Mutating a nanobody against a bacterial nucleotidyltransferase domain protein

The target was a bacterial polymerase beta nucleotidyltransferase domain-containing protein.

Target sequence: MKFDKAVLFGSYVAGRPEEYSDIDIGLFMDRLDDNVDYLKLMSSLYHVAMEIDVLIEPHLFIREEDKSGFGEEIEKKGVVIEENR

Starting nanobody, numbered sequentially along the chain: QVQLVESGGGSVQAGGSLRLSCAASGSTFRGRPMGWFRQAPGKEREGVAALNAARGSTYYADSVKGRFTVSLDNAKNTVYLQMNSLKPEDTALYYCAASVFGSYYSLSERYAYYWGQGTQVTVSA

In silico complex, binder last:
Amino acid sequence: MKFDKAVLFGSYVAGRPEEYSDIDIGLFMDRLDDNVDYLKLMSSLYHVAMEIDVLIEPHLFIREEDKSGFGEEIEKKGVVIEENR
Amino acid sequence: QVQLVESGGGSVQAGGSLRLSCAASGSTFRGRPMGWFRQAPGKEREGVAALNAARGSTYYADSVKGRFTVSLDNAKNTVYLQMNSLKPEDTALYYCAASVFGSYYSLSERYAYYWGQGTQVTVSA
């Protein structure tokens, strides 16, 4: 699993977070290999996130599949936490 | 190309039930969030129900909670919307949608990347 960027977004970026607001983390990659089991990947991410903090909500953004442009908006406007180029 | 095909729409009297089906083509949808949206004439499209199999969670609009149930048949790659206790206000064109986003499926259409053509549901008083 190799994400090239992690971005904080949502209420922690766009406004004043509420005491129990989710911590939205966007994880970016260009494409998802056809042989990757999506269900296993996302189940693992949810499990890891819950072990760190139950408020963390991971979001997978695949740039090649971003037909709505929402991932591009998050990548542009969010707070970069980690970047591997 | 990814295709979503809705079926099961029709006309029913208030208090009745309908079951919508959405068959997804291609293995790329396995485990991805899927859901239902609707658009009544003259209104904006709104989220109705969604299912995130990887998270093991379902989400419902307040207006349908307790009356509608979303479910998934992995073997048939098909998501369903069971609509009970239907009201005239439920009259709309119902769309199946699928997301490539993995973690949380809100009822916002910004998360929906793939759309079916819709199936009409008409509920008469």

All structures and binding changes described here were computed, not measured.

Step 1 put alanine in place of the binder's Val100 and Tyr113, proline in place of Phe101 and phenylalanine in place of Tyr111. On the target, Val100 had touched Glu65, Phe101 Phe61 and Phe70, and Tyr111 Phe70, while Tyr113 had lain along Glu65, Asp66 and Ser68, hydrogen bonding to Asp66. Predicted engagement of the target waned. No reliable pose emerged, but losing two aromatic rings plausibly cost packing.

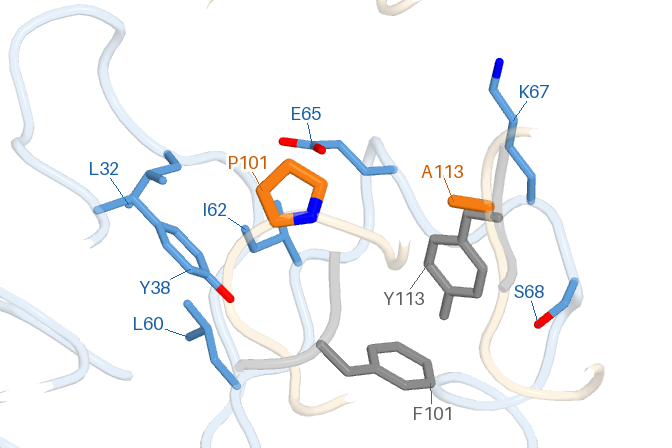
Proline in place of Phe101 and alanine in place of Tyr113, overlaid on the earlier pose, with old side chains gray, new ones orange and target residues, including Leu60 and Glu65, blue. The close-ups each come from a single predicted structure, whose polar contacts are dashed; the text goes by what most predictions agree on, which may be fewer bonds.

Step 2 put serine in place of Arg32, leucine in place of Val100, threonine in place of Ser103 and glycine in place of Tyr113. Arg32 had touched target Tyr38 and formed a salt bridge with Glu65, beside the binder's Val100 and Tyr113. Ser103 had hydrogen bonded to target His59. The computed consequence was weakened binding. The new contacts were uncertain, though serine could not have kept the salt bridge.

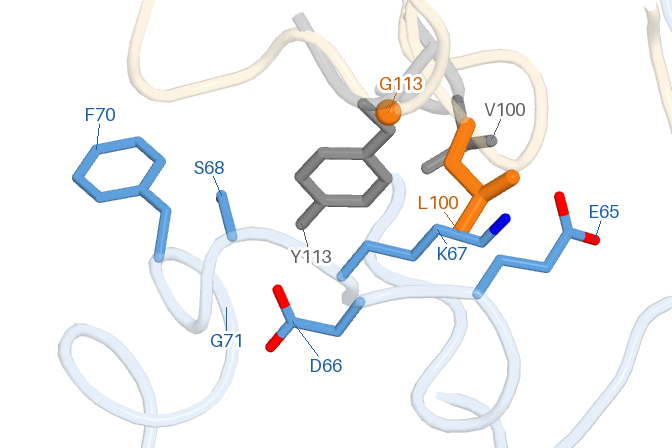
Glycine in place of Tyr113 and leucine in place of Val100, overlaid near target Glu65 and Asp66.

Step 3 tried alanine in place of Gly31 and Tyr104, and phenylalanine in place of Tyr111 and Tyr114. Tyr104 had rested on target Glu57 and Tyr111 on Phe70, while the other two had only grazed the target. The modelled binder became less sticky. Its placement was unclear, and the lost Tyr104 ring was just one possible cause.

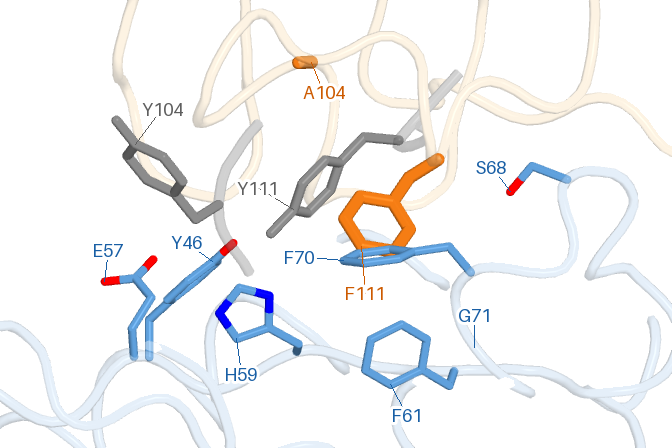
Phenylalanine in place of Tyr111 and alanine in place of Tyr104, overlaid near target Phe70 and Glu57.

Step 4 made one mutation, isoleucine in place of Arg55, a CDR2 residue that had leaned on target Tyr46 and paired with Glu57. Predicted engagement declined. No dependable pose resulted, but a short, branched hydrocarbon cannot form a salt bridge, which suggested that arginine's charge or reach mattered.

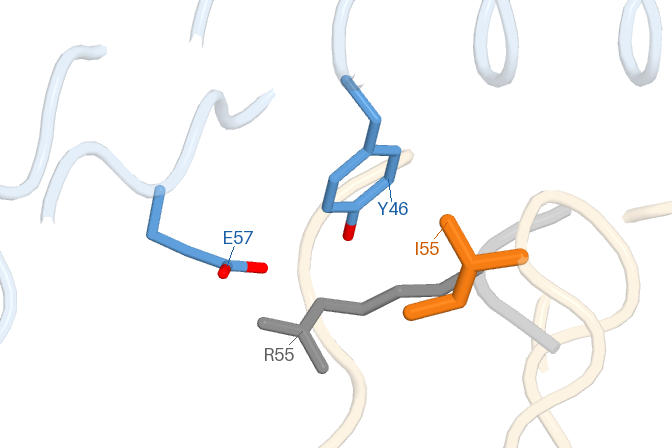
Isoleucine in place of Arg55, with target Tyr46 and Glu57.

Step 5 put alanine in place of Gly31, proline in place of Ala54, tyrosine in place of Ser103 and glutamate in place of Tyr114. Ala54 had sat against target Met42 and Tyr46, and Ser103 against His59, with the other two at the fringe. The expected result was weaker binding. Without a settled pose, no single mutation could be blamed.

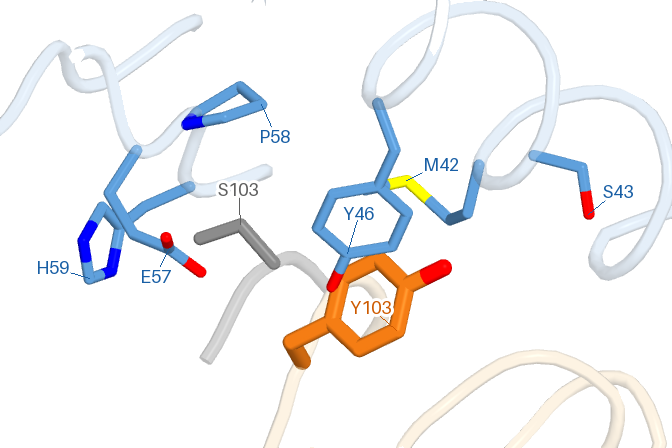
Tyrosine in place of Ser103, overlaid near target Tyr46, Glu57 and His59.

Step 6 isolated proline in place of Ala54, whose backbone had also hydrogen bonded to target Ser43. This left the binder less sticky in the prediction. The geometry was unresolved, but proline lacks an amide hydrogen and restricts the backbone, so it may have broken that bond or bent the loop.

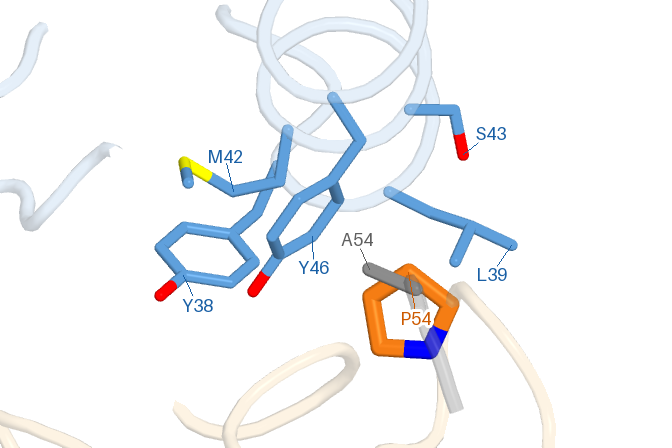
Proline in place of Ala54, overlaid near target Met42, Ser43 and Tyr46.

Step 7 put serine in place of Arg30, arginine in place of Ser99, and proline in place of Phe101 and Tyr111. The first two had made little or no contact, while both rings had met target Phe70. Computed engagement fell. The complex was poorly defined, perhaps because two prolines both removed aromatic surface and distorted CDR3.

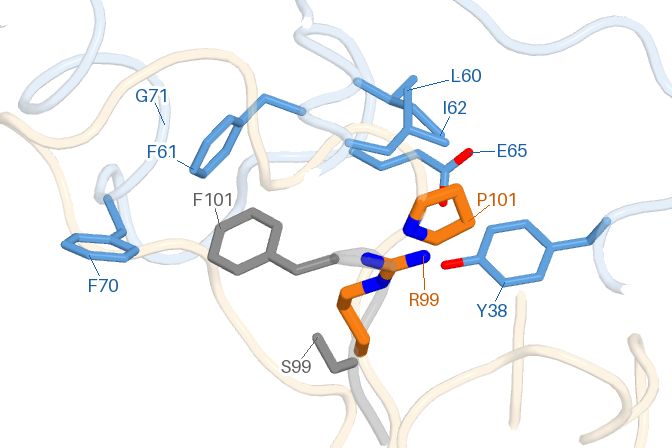
Proline in place of Phe101 and arginine in place of Ser99, overlaid near target Tyr38, Phe61 and Phe70.

Step 8 combined alanine in place of Gly31, leucine in place of Pro33, lysine in place of Arg55 and isoleucine in place of Phe101. The first two had brushed target Tyr38, Arg55 had paired with Glu57, and Phe101 had met Phe61 and Phe70. The predicted consequence was weakened binding. No contacts could be assigned, but keeping a charge at 55 and a hydrophobe at 101 apparently did not suffice in this combination.

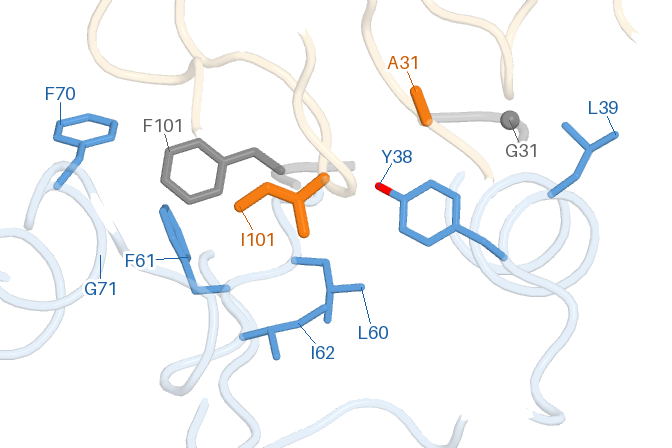
Isoleucine in place of Phe101 and alanine in place of Gly31, overlaid near target Tyr38, Phe61 and Phe70.

Step 9 put methionine in place of Pro33, tryptophan in place of Gly102, lysine in place of Arg110 and glutamate in place of Tyr111. Gly102's backbone had hydrogen bonded to target Tyr38 and Tyr46, and Arg110's to Ser68. Both Arg110 and Tyr111 had covered target Phe70. The modelled binder became far less sticky. It found no clear pose, and bulk at 102 or a carboxylate beside the target's ring could have contributed.

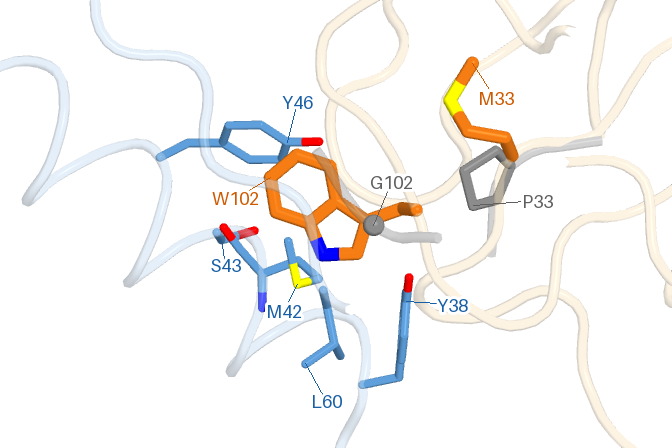
Tryptophan in place of Gly102 and methionine in place of Pro33, overlaid near target Tyr38 and Tyr46.

Step 10 tried phenylalanine in place of Ala53, lysine in place of Arg55, tyrosine in place of Ser103 and tryptophan in place of Tyr114. Arg55 and Ser103 had held target Glu57 and His59, whereas the others had been peripheral. Predicted engagement waned. The pose was uncertain, so disruption of that polar patch remained a guess.

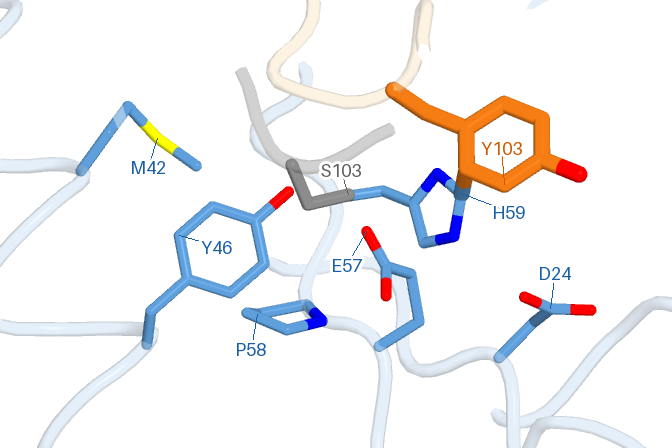
Tyrosine in place of Ser103, with target Tyr46, Glu57 and His59.

Step 11 put aspartate in place of Asn52, isoleucine in place of Val100, arginine in place of Tyr104 and serine in place of Tyr111. Asn52 had hydrogen bonded to target Tyr46, and the others had touched Glu65, Glu57 and Phe70, respectively. The computed result was much weaker binding. No trustworthy arrangement emerged, though losing two rings and adding a negative charge near an acidic surface were plausible causes.

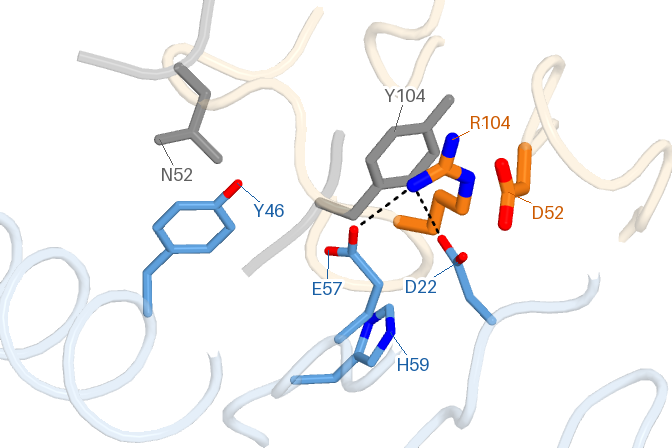
Arginine in place of Tyr104 and aspartate in place of Asn52, with target Tyr46 and Glu57.

Step 12 tested only threonine in place of Ser103, the hydrogen bond partner of target His59. The binder was predicted to be about as sticky as before, and the mutation was not kept. Thr103 rested on target Glu57 instead of His59, and the binder's Gly102 lost its bond to Tyr38. The added methyl group's packing may have roughly offset those losses.

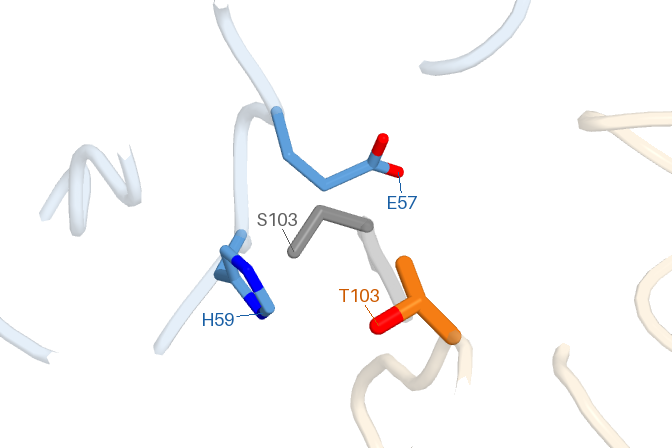
Threonine in place of Ser103 near target Glu57 and His59, with the old binder laid onto the new pose.

Step 13 put glycine in place of Asn52, isoleucine in place of Val100, arginine in place of Ser103 and phenylalanine in place of Tyr111. Their target partners had been Tyr46, Glu65, His59 and Phe70, respectively. Modelled engagement diminished. The new contacts were unclear, but replacing two small hydrogen bonding side chains may have hurt.

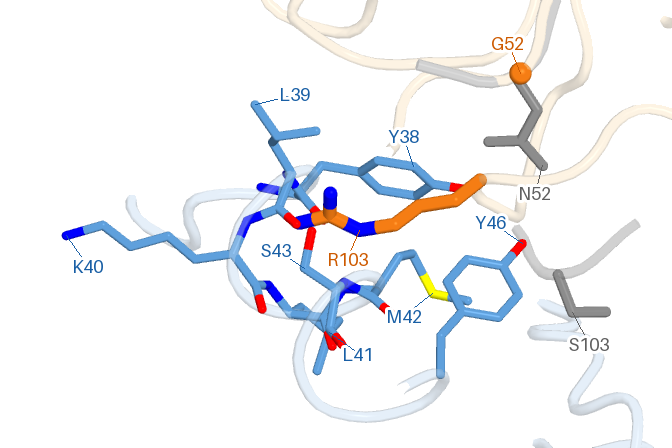
Arginine in place of Ser103 and glycine in place of Asn52, overlaid near target Met42 and Tyr46.

Step 14 combined tryptophan in place of Gly31, methionine in place of Arg32, leucine in place of Asn52 and lysine in place of Tyr104. Gly31 had skimmed target Tyr38 and Leu39, and the others had engaged Glu65, Tyr46 and Glu57, respectively. The expected consequence was weakened binding. The pose was unreliable, though methionine and leucine could not have kept their predecessors' polar bonds. The starting nanobody remained the best design so far.

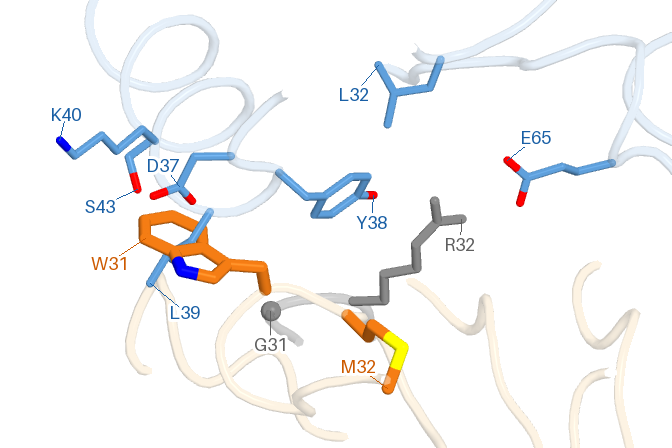
Methionine in place of Arg32 and tryptophan in place of Gly31, overlaid near target Tyr38 and Glu65.

Step 15 put arginine in place of Ser106, asparagine in place of Ser108 and Tyr113, and tryptophan in place of Tyr114. Neither serine had held a lasting contact, Tyr113 had bonded to target Asp66, and Tyr114 had grazed Glu65 and Lys67. The modelled binder became stickier, and all four mutations were carried forward. Asn113 hydrogen bonded to the target backbone at Glu65 and Lys67, and Trp114 lay against Glu65. Arg106 and Asn108 found no steady partners, while Phe101 left target Phe70 and Gly102 lost its bond to Tyr38. A compact amide backed by a broad ring may have suited this polar stretch, although neither was tested alone.

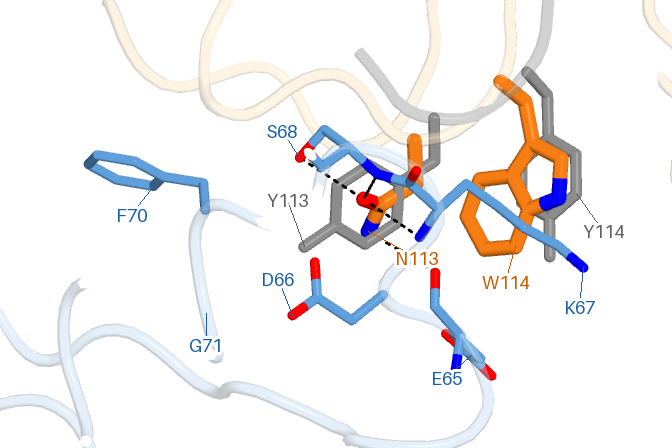
Asparagine in place of Tyr113 and tryptophan in place of Tyr114, with target Glu65 through Ser68.

Step 16 tried tyrosine in place of Arg32, which had touched target Tyr38 and paired with Glu65. Predicted engagement intensified, making this the best design so far. Tyr32 kept the Tyr38 contact without the salt bridge. The binder's Val100 now reached target Tyr38 and Ile62, and Phe101 formed a backbone-to-backbone hydrogen bond with target Leu60. Closer seating of CDR3 may have outweighed the losses, which included Arg30's salt bridge to target Asp37 and Asn113's bond to Lys67.

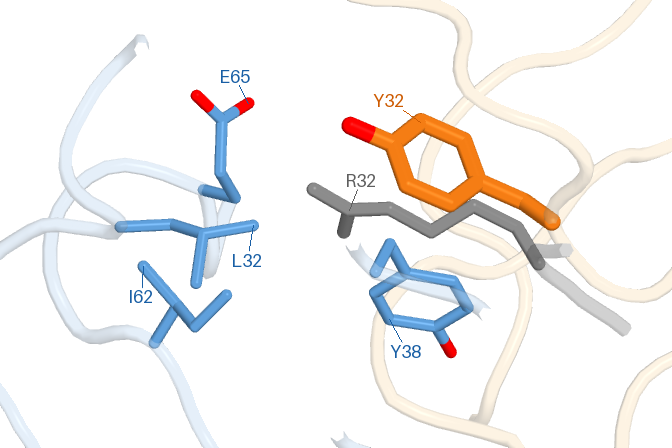
Tyrosine in place of Arg32, with target Tyr38, Ile62 and Glu65.

Step 17 put glutamine in place of Arg30, aspartate in place of Asn52, asparagine in place of Gly102 and phenylalanine in place of Arg106. In the best design so far, Asn52 had bonded to target Tyr46 and Arg106 had paired with Asp22, while the others had made glancing contact. The computed consequence was greatly weakened binding. No firm pose emerged, but removing two positive charges and adding a negative one probably suited this acidic site poorly.

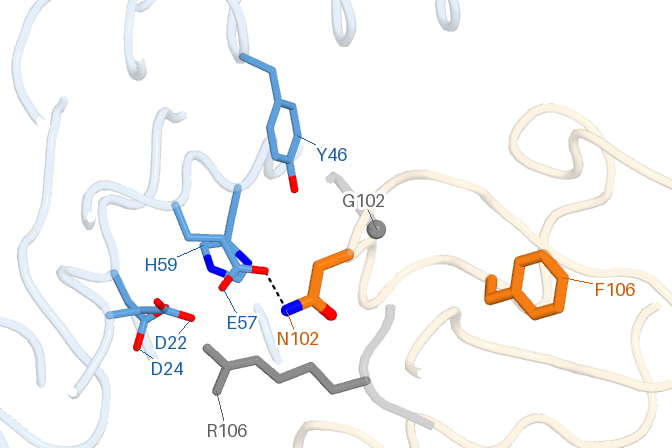
Asparagine in place of Gly102 and phenylalanine in place of Arg106, with target Asp22 and Tyr46.

Step 18 tested only tyrosine in place of Gly102, which had lightly touched target Tyr38 and Tyr46. This rendered the binder far less sticky in the prediction. Tyr102 met Tyr46, but the binder's Val100 lost target Tyr38, and Phe101 lost its Leu60 bond and its contact with Glu65. The ring seemingly pushed its neighbours out of position.

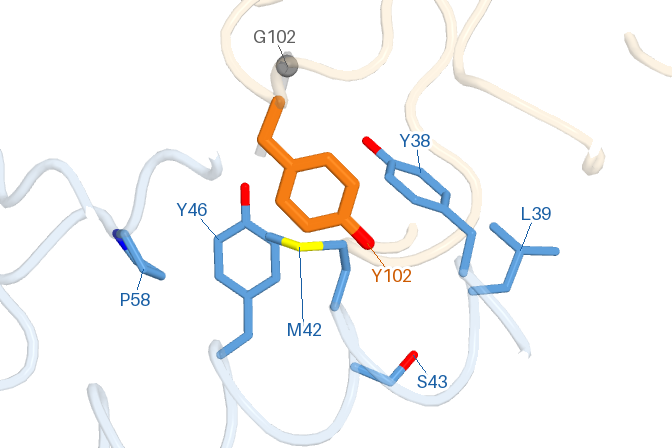
Tyrosine in place of Gly102, with target Tyr38, Met42 and Tyr46.

Step 19 put arginine in place of Tyr32, threonine in place of Ala53, isoleucine in place of Ser99 and tyrosine in place of Gly102. Tyr32 had rested on target Tyr38, Ala53 had brushed Leu39, and the other two had skimmed Tyr38. Predicted engagement intensified, and all four were kept. The pose shifted: Arg32 regained its salt bridge with target Glu65, and Phe101 reached target Phe9, Tyr20 and His59, while Ala54 lost its Ser43 bond and Val100 left Tyr38. Thr53, Ile99 and Tyr102 made little or no contact themselves. The new seating may explain why Tyr102, so costly alone, was accommodated, but no one mutation could be credited.

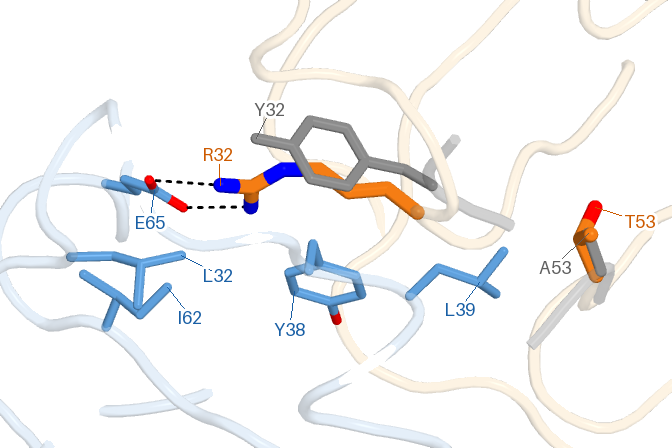
Arginine in place of Tyr32 and threonine in place of Ala53, with target Tyr38, Leu39 and Glu65.

The step 19 design was the best overall, predicted to bind far better than the start, with moderate confidence in its modelled interface.

Final sequence: QVQLVESGGGSVQAGGSLRLSCAASGSTFRGRPMGWFRQAPGKEREGVAALNTARGSTYYADSVKGRFTVSLDNAKNTVYLQMNSLKPEDTALYYCAAIVFYSYYRLNERYANWWGQGTQVTVSA

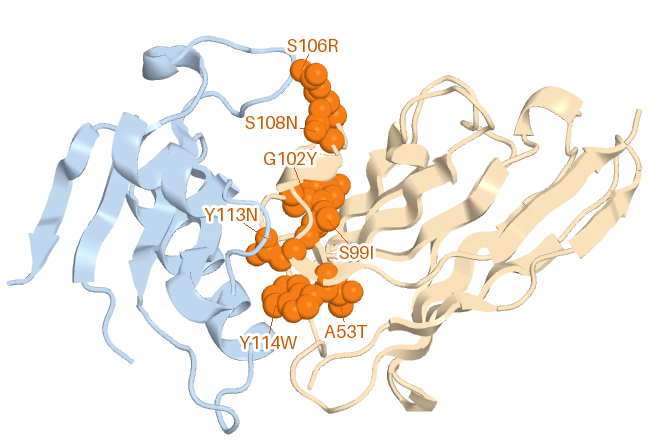
The final complex, with the target pale blue, the binder pale orange and side chains that differ from the start as orange spheres.

Against this target, the predictions favored positive side chains facing its glutamates: binder Arg32 at Glu65, Arg55 at Glu57, Arg106 at Glu19, and Arg110 at Glu19 and Glu73. Tyrosine also served at 32 in the earlier pose. They favored an aromatic CDR3, with Phe101 among target Phe9, Tyr20, His59 and Phe70, Tyr104 on Glu57, Tyr105 along Glu18 to Tyr20, and Tyr111 on Glu19 and Phe70. Small amides supplied hydrogen bonds, from binder Asn52 to target Tyr46 and from Asn113 to the target backbone at Glu65, Lys67 and Ser68, with Trp114 alongside.

The predictions disfavored proline at binder position 54, isoleucine at 55 and tyrosine at 102 without accompanying changes. Less certainly, since those mutations came in groups, they disfavored aspartate at 52 and removing the rings at 101, 104 or 111.